Engineer: The target is a DUF2069 domain-containing protein from Vibrionaceae: MPNSHAIDMAPTTKLWLRTAQIGHFALLAWVLLWHSVISPAAEINPWFLTIAWSVPLLFPIKGLLAQKPYTFAWANFILLLYFLHSLTLVYVDEGERALAIIELLITSITFISNTLYSRLRGRELGLKLKKLSEYKHEEEQRFGS

The starting design is a 79-residue minibinder: DEIIEKLEKLFKKIEKILLKFFKKYLKYAVKKKAKKNGKKDEKIEEQVEKILKIFSKFLKILFKINMKIILSFVKYYNE

A model of the two together, with the target as the first chain:
Amino acid sequence: MPNSHAIDMAPTTKLWLRTAQIGHFALLAWVLLWHSVISPAAEINPWFLTIAWSVPLLFPIKGLLAQKPYTFAWANFILLLYFLHSLTLVYVDEGERALAIIELLITSITFISNTLYSRLRGRELGLKLKKLSEYKHEEEQRFGS
Amino acid sequence: DEIIEKLEKLFKKIEKILLKFFKKYLKYAVKKKAKKNGKKDEKIEEQVEKILKIFSKFLKILFKINMKIILSFVKYYNE
Repeated sequence: MPNSHAIDMAPTTKLWLRTAQIGHFALLAWVLLWHSVISPAAEINPWFLTIAWSVPLLFPIKGLLAQKPYTFAWANFILLLYFLHSLTLVYVDEGERALAIIELLITSITFISNTLYSRLRGRELGLKLKKLSEYKHEEEQRFGS
Repeated sequence: DEIIEKLEKLFKKIEKILLKFFKKYLKYAVKKKAKKNGKKDEKIEEQVEKILKIFSKFLKILFKINMKIILSFVKYYNE
């Protein structure tokens, strides 16, 4: 049998799932490239910054691949850190502004996709449970003593 | 439910900590750049406060949306 979690998933929900997964890994790759290769810190150990910005993105990966809608909602709290970072640098730093704009765009797309997937999939799962509960109640009234 | 109320309190506490760190980080970054350029702190501080209000409001909205989604999942698990 194929993955049972995909049986009830609408095409629109699946689109946002893929967009959110791509965005999360794109942000991770961008952070790794930014701090290790493109613009390593001059006054602080570049390995420290690379690890510090990469590690929080690693925590939700297992749940993202498992398509658990709860994990996408949780990952959005992590993305708020990247909103803080990118917004600050866009405003303040003329030297790395282009890098920060790219981070802001990736983070924004990923946040919107996470939100939509978690809401749409949560509704699909909640509606299914509600319908099963209604059928059980009607069945008990008709066949129960 | 008692669990939902405890989680809501926890999320509001996390929101305050996040915004506090944002204010500190933004002020630090702006002051460091102003020292490098030799500009006066008074003009920069006005701009920082204006930007802090806008970005803080934006981040609060995003945090609240995400908190509502997570609390809805907790509600379904308790059923």

Where do they meet?

Analyst: Two binder helices cover a mostly helical, hydrophobic target surface that includes Phe77, Leu80, Phe83, Leu84 and Leu87. Target Tyr91 and Val92 lie toward one end, Pro69 and Tyr70 toward the other. All structures and outcomes here are computed predictions, with no assay behind them.

Engineer: The starting design is our first parent. Binder Phe73 touches target Pro69, Tyr70, Ser118 and Gly122, and binder Tyr76 touches target Gly126. Would Phe73Leu with Tyr76Met help or hurt?

Analyst: Neither, really, in the prediction, so the parent stays. Met76 keeps target Gly126, while Leu73 holds only target Pro69 and Tyr70. This end appears to tolerate somewhat less packing.

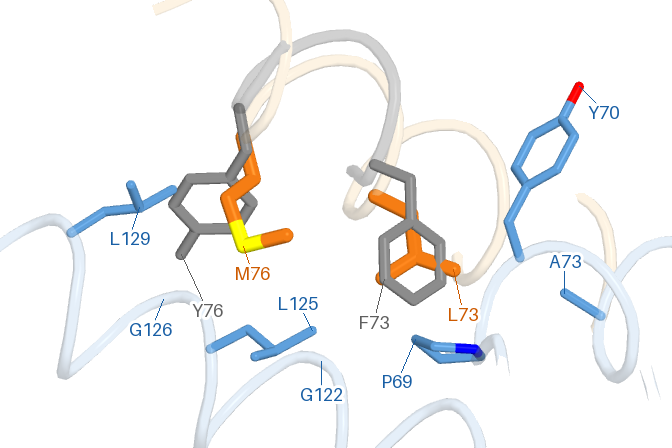
Phe73Leu and Tyr76Met near target Pro69, Tyr70 and Gly126, with old side chains gray, new ones orange and target residues blue. Here and below, any dashes link polar atoms that lie close in one sampled model; the discussion ignores those that don't recur across predictions.

Engineer: Binder Lys75 has no stable target contact. Can you tell me whether Lys75Ala damages the interface?

Analyst: No, predicted binding likely holds. Ala75 touches target Lys130, but that small contact apparently adds little. The parent is unchanged.

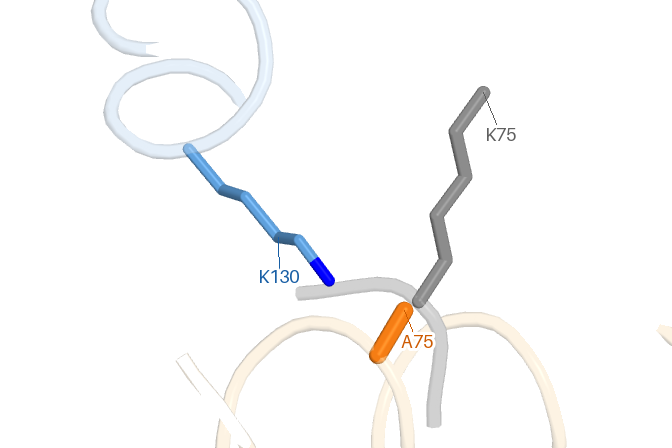
Lys75Ala beside target Lys130.

Engineer: Binder Lys32 forms a salt bridge with target Glu43, and binder Ile51 meets target Tyr91. Binder Asn66 hydrogen-bonds to target Asn76 and the Ala73 backbone, and touches target Phe77. Estimate whether Lys32Ile, Ile51Leu and Asn66Lys together improve, impair or maintain binding.

Analyst: They likely impair it severely: no reliable bound arrangement is predicted, and the candidate is dropped. Losing the salt bridge or forcing a long, charged lysine against the target helix could be responsible, but the effects can't be separated.

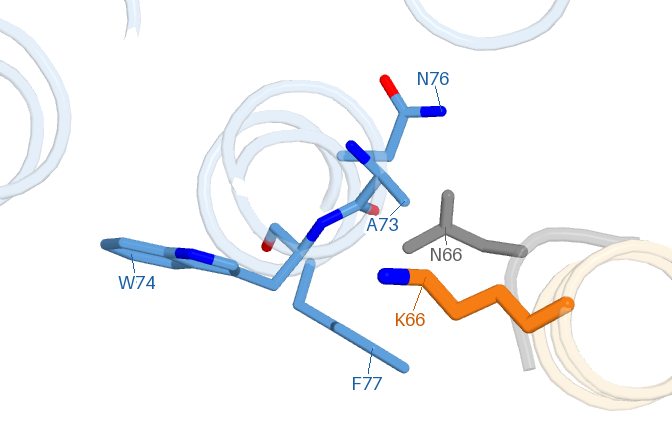
Asn66Lys among target Ala73, Trp74, Asn76 and Phe77.

Engineer: Binder Tyr25 rests against target Thr88. Would Tyr25Ser help or hurt?

Analyst: It is predicted to hurt, so tyrosine stays. Ser25 only grazes target Thr88, probably because it is too short to replace the ring's packing.

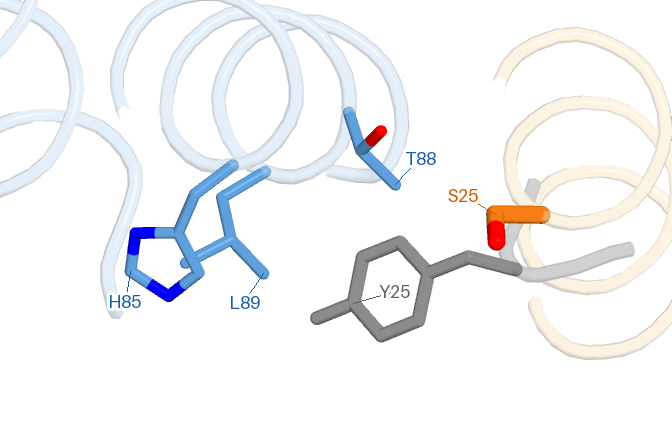
Tyr25Ser near target His85, Thr88 and Leu89.

Engineer: Binder Ile14, Lys50 and Lys68 make no consistent target contacts. Do Ile14Phe, Lys50Glu and Lys68Glu damage the interface?

Analyst: No, they likely benefit predicted binding, and this candidate becomes the parent. Phe14 reaches target Phe77, although binder Leu18 and Leu59 lose target Leu84. Neither glutamate finds a target partner. Added aromatic packing is a plausible reason, but the charge reversals on this lysine-rich binder may also contribute.

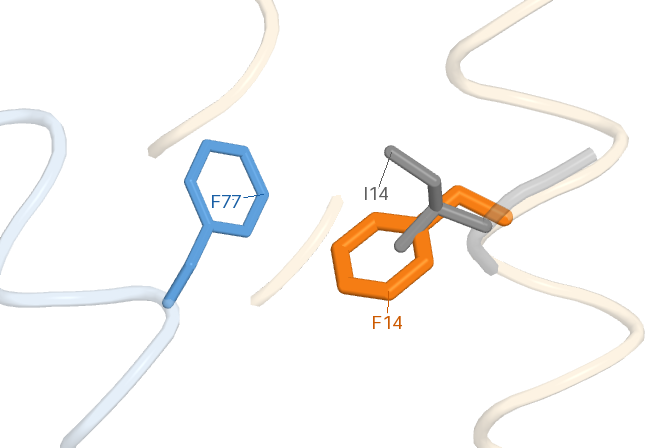
Ile14Phe beside target Phe77.

Engineer: Binder Leu26 sits against target Thr88. What is your estimate for Leu26Arg?

Analyst: It likely impairs modelled binding and isn't kept. Arg26 has no lasting target contact, and the binder loses some packing against target Leu80, Phe83 and Val92. New contacts elsewhere, including a salt bridge from binder Lys36 to target Asp93, don't compensate. A charged side chain seems a poor substitute for compact hydrophobic packing here.

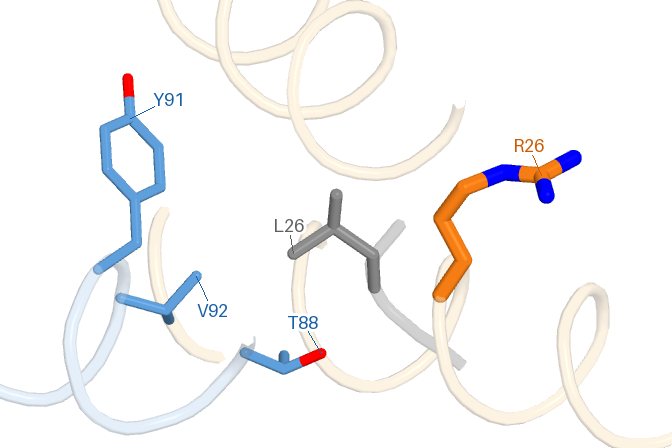
Leu26Arg near target Thr88, Tyr91 and Val92.

Engineer: Binder Gln47 just brushes target Tyr91. Would Gln47Val help or hurt?

Analyst: Hurt, according to the prediction, so glutamine stays. Val47 brushes the same ring, while binder Leu26 loses target Thr88. The local contact explains little, though valine's lower helix propensity may matter.

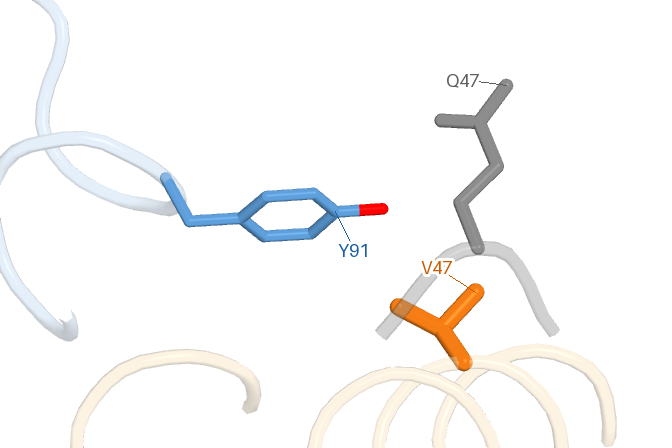
Gln47Val beside target Tyr91.

Engineer: Binder Leu26 touches target Thr88, and binder Ala29 touches target Val92. Binder Lys33 meets target Val92 and Glu94, hydrogen-bonding to the former's backbone. Do Leu26Tyr, Ala29Tyr and Lys33Arg damage the interface?

Analyst: Yes, predicted binding likely suffers, and the parent stands. The binder shifts. Tyr26 hydrogen-bonds to the backbone of target Leu84 and His85, and Tyr29 to target His85. Arg33 bonds to the target's Ser39 backbone and pairs with its Glu96. Meanwhile, binder Phe21 and Tyr25 lose target Leu84 and Thr88, respectively. The added bulk may displace the helix at a cost the new polar contacts can't repay.

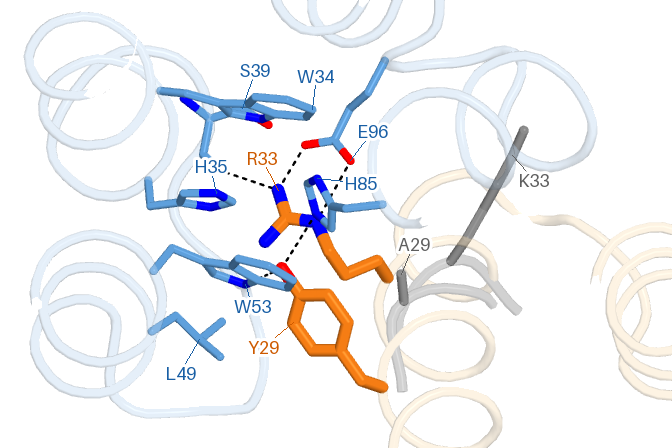
Lys33Arg and Ala29Tyr near target Ser39, Leu49, His85 and Glu96, with the old binder laid onto the new pose.

Engineer: Binder Asn66 has its hydrogen bonds to target Ala73 and Asn76 and its contact with target Phe77. Binder Ser72 has no regular partner. Would Asn66Ala with Ser72Ala help or hurt?

Analyst: They are predicted to help, making this the new parent. Ala66 keeps target Phe77 without the hydrogen bonds, Ala72 grazes target Leu129, and binder Phe73 gains target Ala73. Alanine favors helices, and the asparagine's bonds may scarcely have repaid the cost of shedding water. Either mutation could supply the gain.

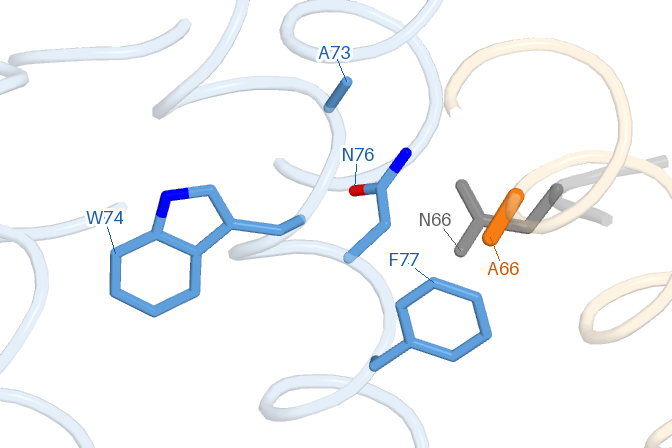
Asn66Ala among target Ala73, Trp74, Asn76 and Phe77.

Engineer: Binder Phe22 lies against target Leu84, while binder Leu71 and Lys75 lack stable target contacts. Estimate the effect of Phe22Arg, Leu71Trp and Lys75Met.

Analyst: They likely impair predicted binding greatly, and none is kept. There is no trustworthy complex to inspect. Placing a charge against hydrophobic target Leu84 is my main suspect, though the bulky tryptophan could also interfere.

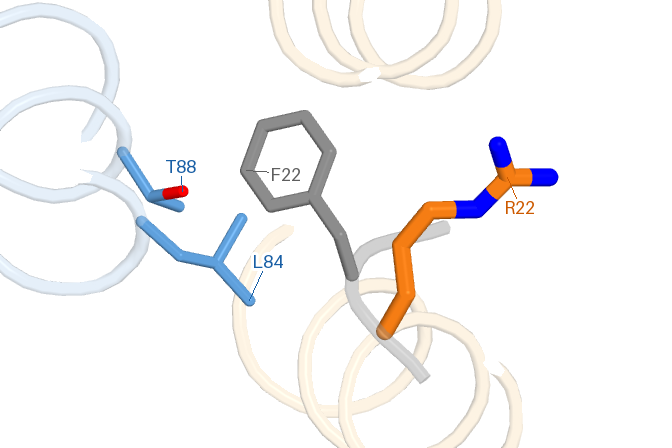
Phe22Arg near target Leu84 and Thr88.

Engineer: Binder Asp1 has no persistent target contact, and binder Phe55 touches target Leu87 and Tyr91. Does Asp1Ser with Phe55Asn damage the interface?

Analyst: No, binding is expected to hold, and the parent stays. Asn55 still touches both target residues, Ser1 finds no partner, and a few contacts change elsewhere. Both mutations could be harmless, or their effects could cancel.

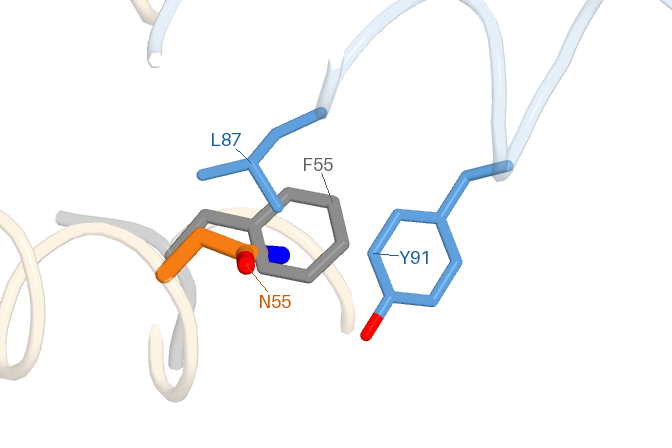
Phe55Asn beside target Leu87 and Tyr91.

Engineer: Binder Phe22 meets target Leu84, binder Leu59 meets target Phe83, and binder Lys75 remains unengaged. Would Phe22Met, Leu59Ala and Lys75Val help or hurt?

Analyst: Hurt badly, by the prediction, so the candidate is discarded. The binder can't be placed with confidence. Trimming two central hydrophobic side chains plausibly weakens the packing, but no single mutation can be blamed.

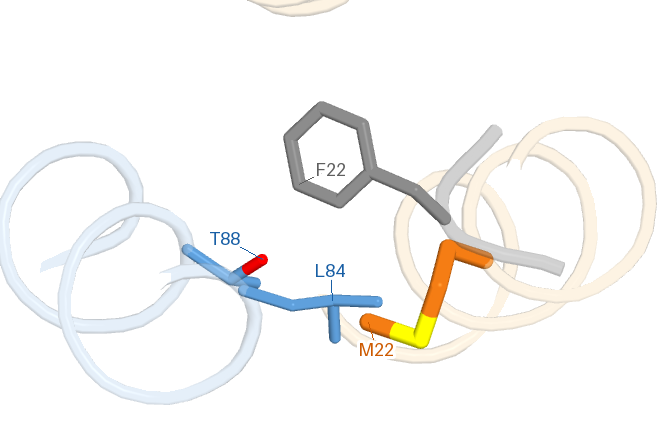
Phe22Met near target Leu84 and Thr88, with the candidate laid onto the parent's pose.

Engineer: Binder Leu7 has no steady partner on the target, while binder Phe55 still spans target Leu87 and Tyr91. Does Leu7Ala with Phe55Asn do damage?

Analyst: Yes, computed binding likely suffers, so neither carries forward. Ala7 makes no stable contact, and Asn55 keeps only target Leu87. Binder Ala29, Val30 and Lys33 also lose contacts along target Tyr91 to Asp93. Leu7 may support the binder's own fold, or a cost of removing the ring may be showing here.

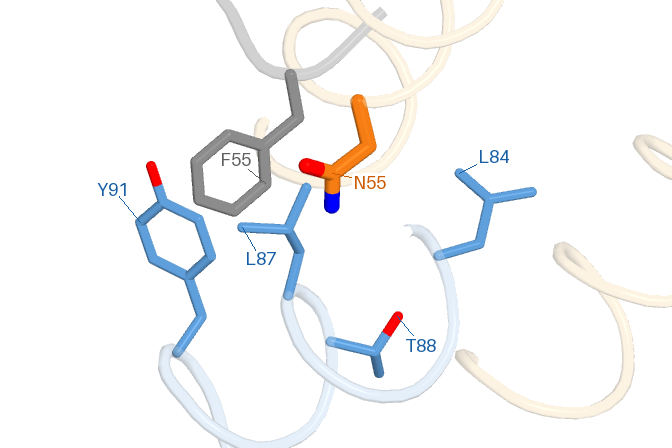
Phe55Asn among target Leu84, Leu87, Thr88 and Tyr91.

Engineer: Binder Leu59 touches target Phe83; binder Leu62 touches target Leu80, Phe83 and Phe111; binder Ile69 touches target Ala73, Thr115 and Arg119. Do Leu59Phe, Leu62Ile and Ile69Val improve, impair or maintain binding?

Analyst: They likely impair it in the prediction, and the parent remains. Phe59 switches to target Leu80 and Leu84, Ile62 keeps the same partners, and Val69 loses target Thr115. The binder's first helix also loses contacts with target Leu80 and Leu84. All three replacements are hydrophobic, which suggests that shape matters too.

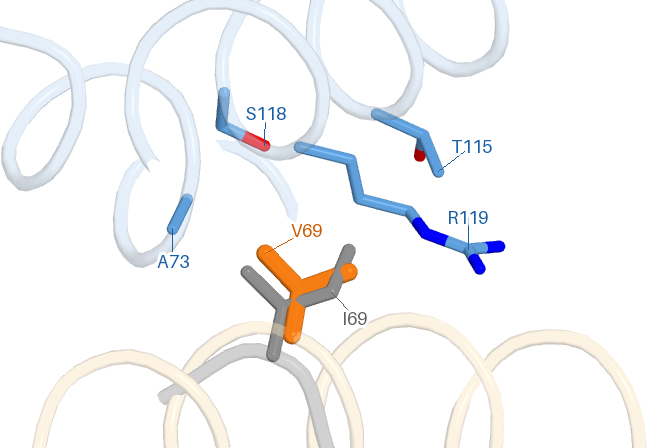
Ile69Val near target Ala73, Thr115, Ser118 and Arg119.

Engineer: Binder Ile54 makes no sustained target contact. Would Ile54Leu help or hurt?

Analyst: Neither, really, as modelled, and it isn't adopted. Leu54 also stays off the target, as fits a conservative swap outside the interface. Binder Lys33 gains target Glu94 without evident benefit.

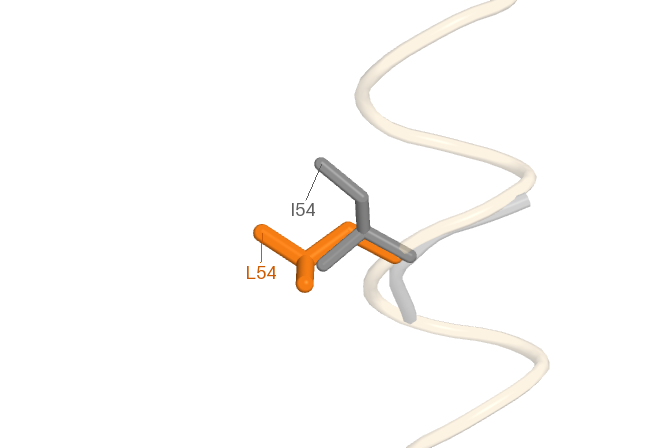
Ile54Leu, with no target residue close enough to draw.

Engineer: Binder Asp1 still lacks a stable target partner. Does Asp1Ser alone damage the interface?

Analyst: No, it likely benefits predicted binding, and this candidate becomes the parent. Ser1 has no stable partner either, so contacts don't explain the gain. Since adding Phe55Asn to this mutation gives only a tie with the previous parent, losing that ring probably carries a cost.

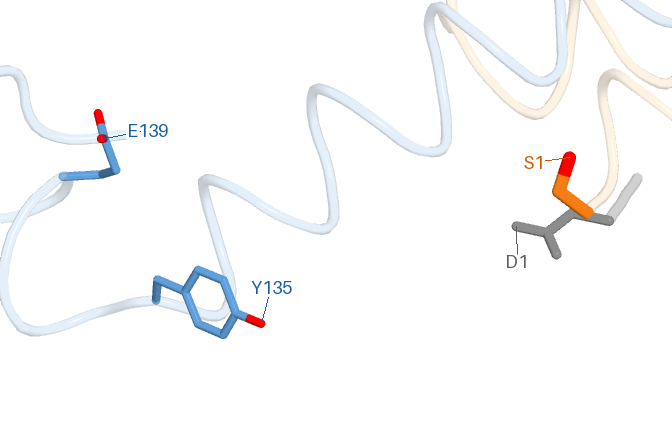
Asp1Ser with target Tyr135 and Glu139.

Engineer: Which design is best overall?

Analyst: The one carrying Asp1Ser, Ile14Phe, Lys50Glu, Asn66Ala, Lys68Glu and Ser72Ala. It is predicted to be far better than the start, with a confidently modelled interface: SEIIEKLEKLFKKFEKILLKFFKKYLKYAVKKKAKKNGKKDEKIEEQVEEILKIFSKFLKILFKIAMEIILAFVKYYNE

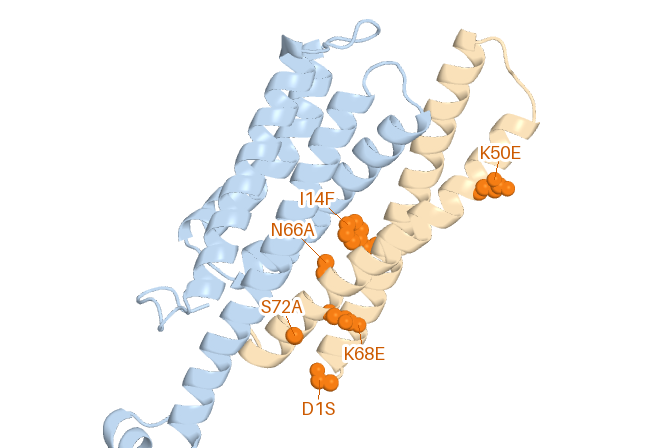
The final complex, with the target pale blue, the binder pale orange and side chains that differ from the start as orange spheres.

Engineer: What does this target want from a binder?

Analyst: The predictions favor a long, closely fitted hydrophobic face. Centrally, binder Phe11, Leu18, Phe21, Phe22, Phe58, Leu62 and Phe63 cover target Phe77, Leu80, Phe83, Leu84 and Leu87. A small alanine suits binder position 66, though that evidence comes from a paired mutation.

Around target Leu87, Thr88 and Tyr91, they favor rings at binder positions 25 and 55 and leucine at 26. At the rim, binder Lys32 pairs with target Glu43, and binder Lys33 bonds to the backbone of target Val92 and Asp93. At the other end, hydrophobic binder Ile69, Ile70 and Phe73 surround target Ala73, and leucine appears tolerated at binder position 73.

Single mutations argue against serine at binder position 25, arginine at 26 and valine at 47. Less decisively, the combined ones argue against putting charge at 22 or 66, shrinking or reshaping the central hydrophobic residues, and crowding 26 and 29 with large rings, even when those add hydrogen bonds.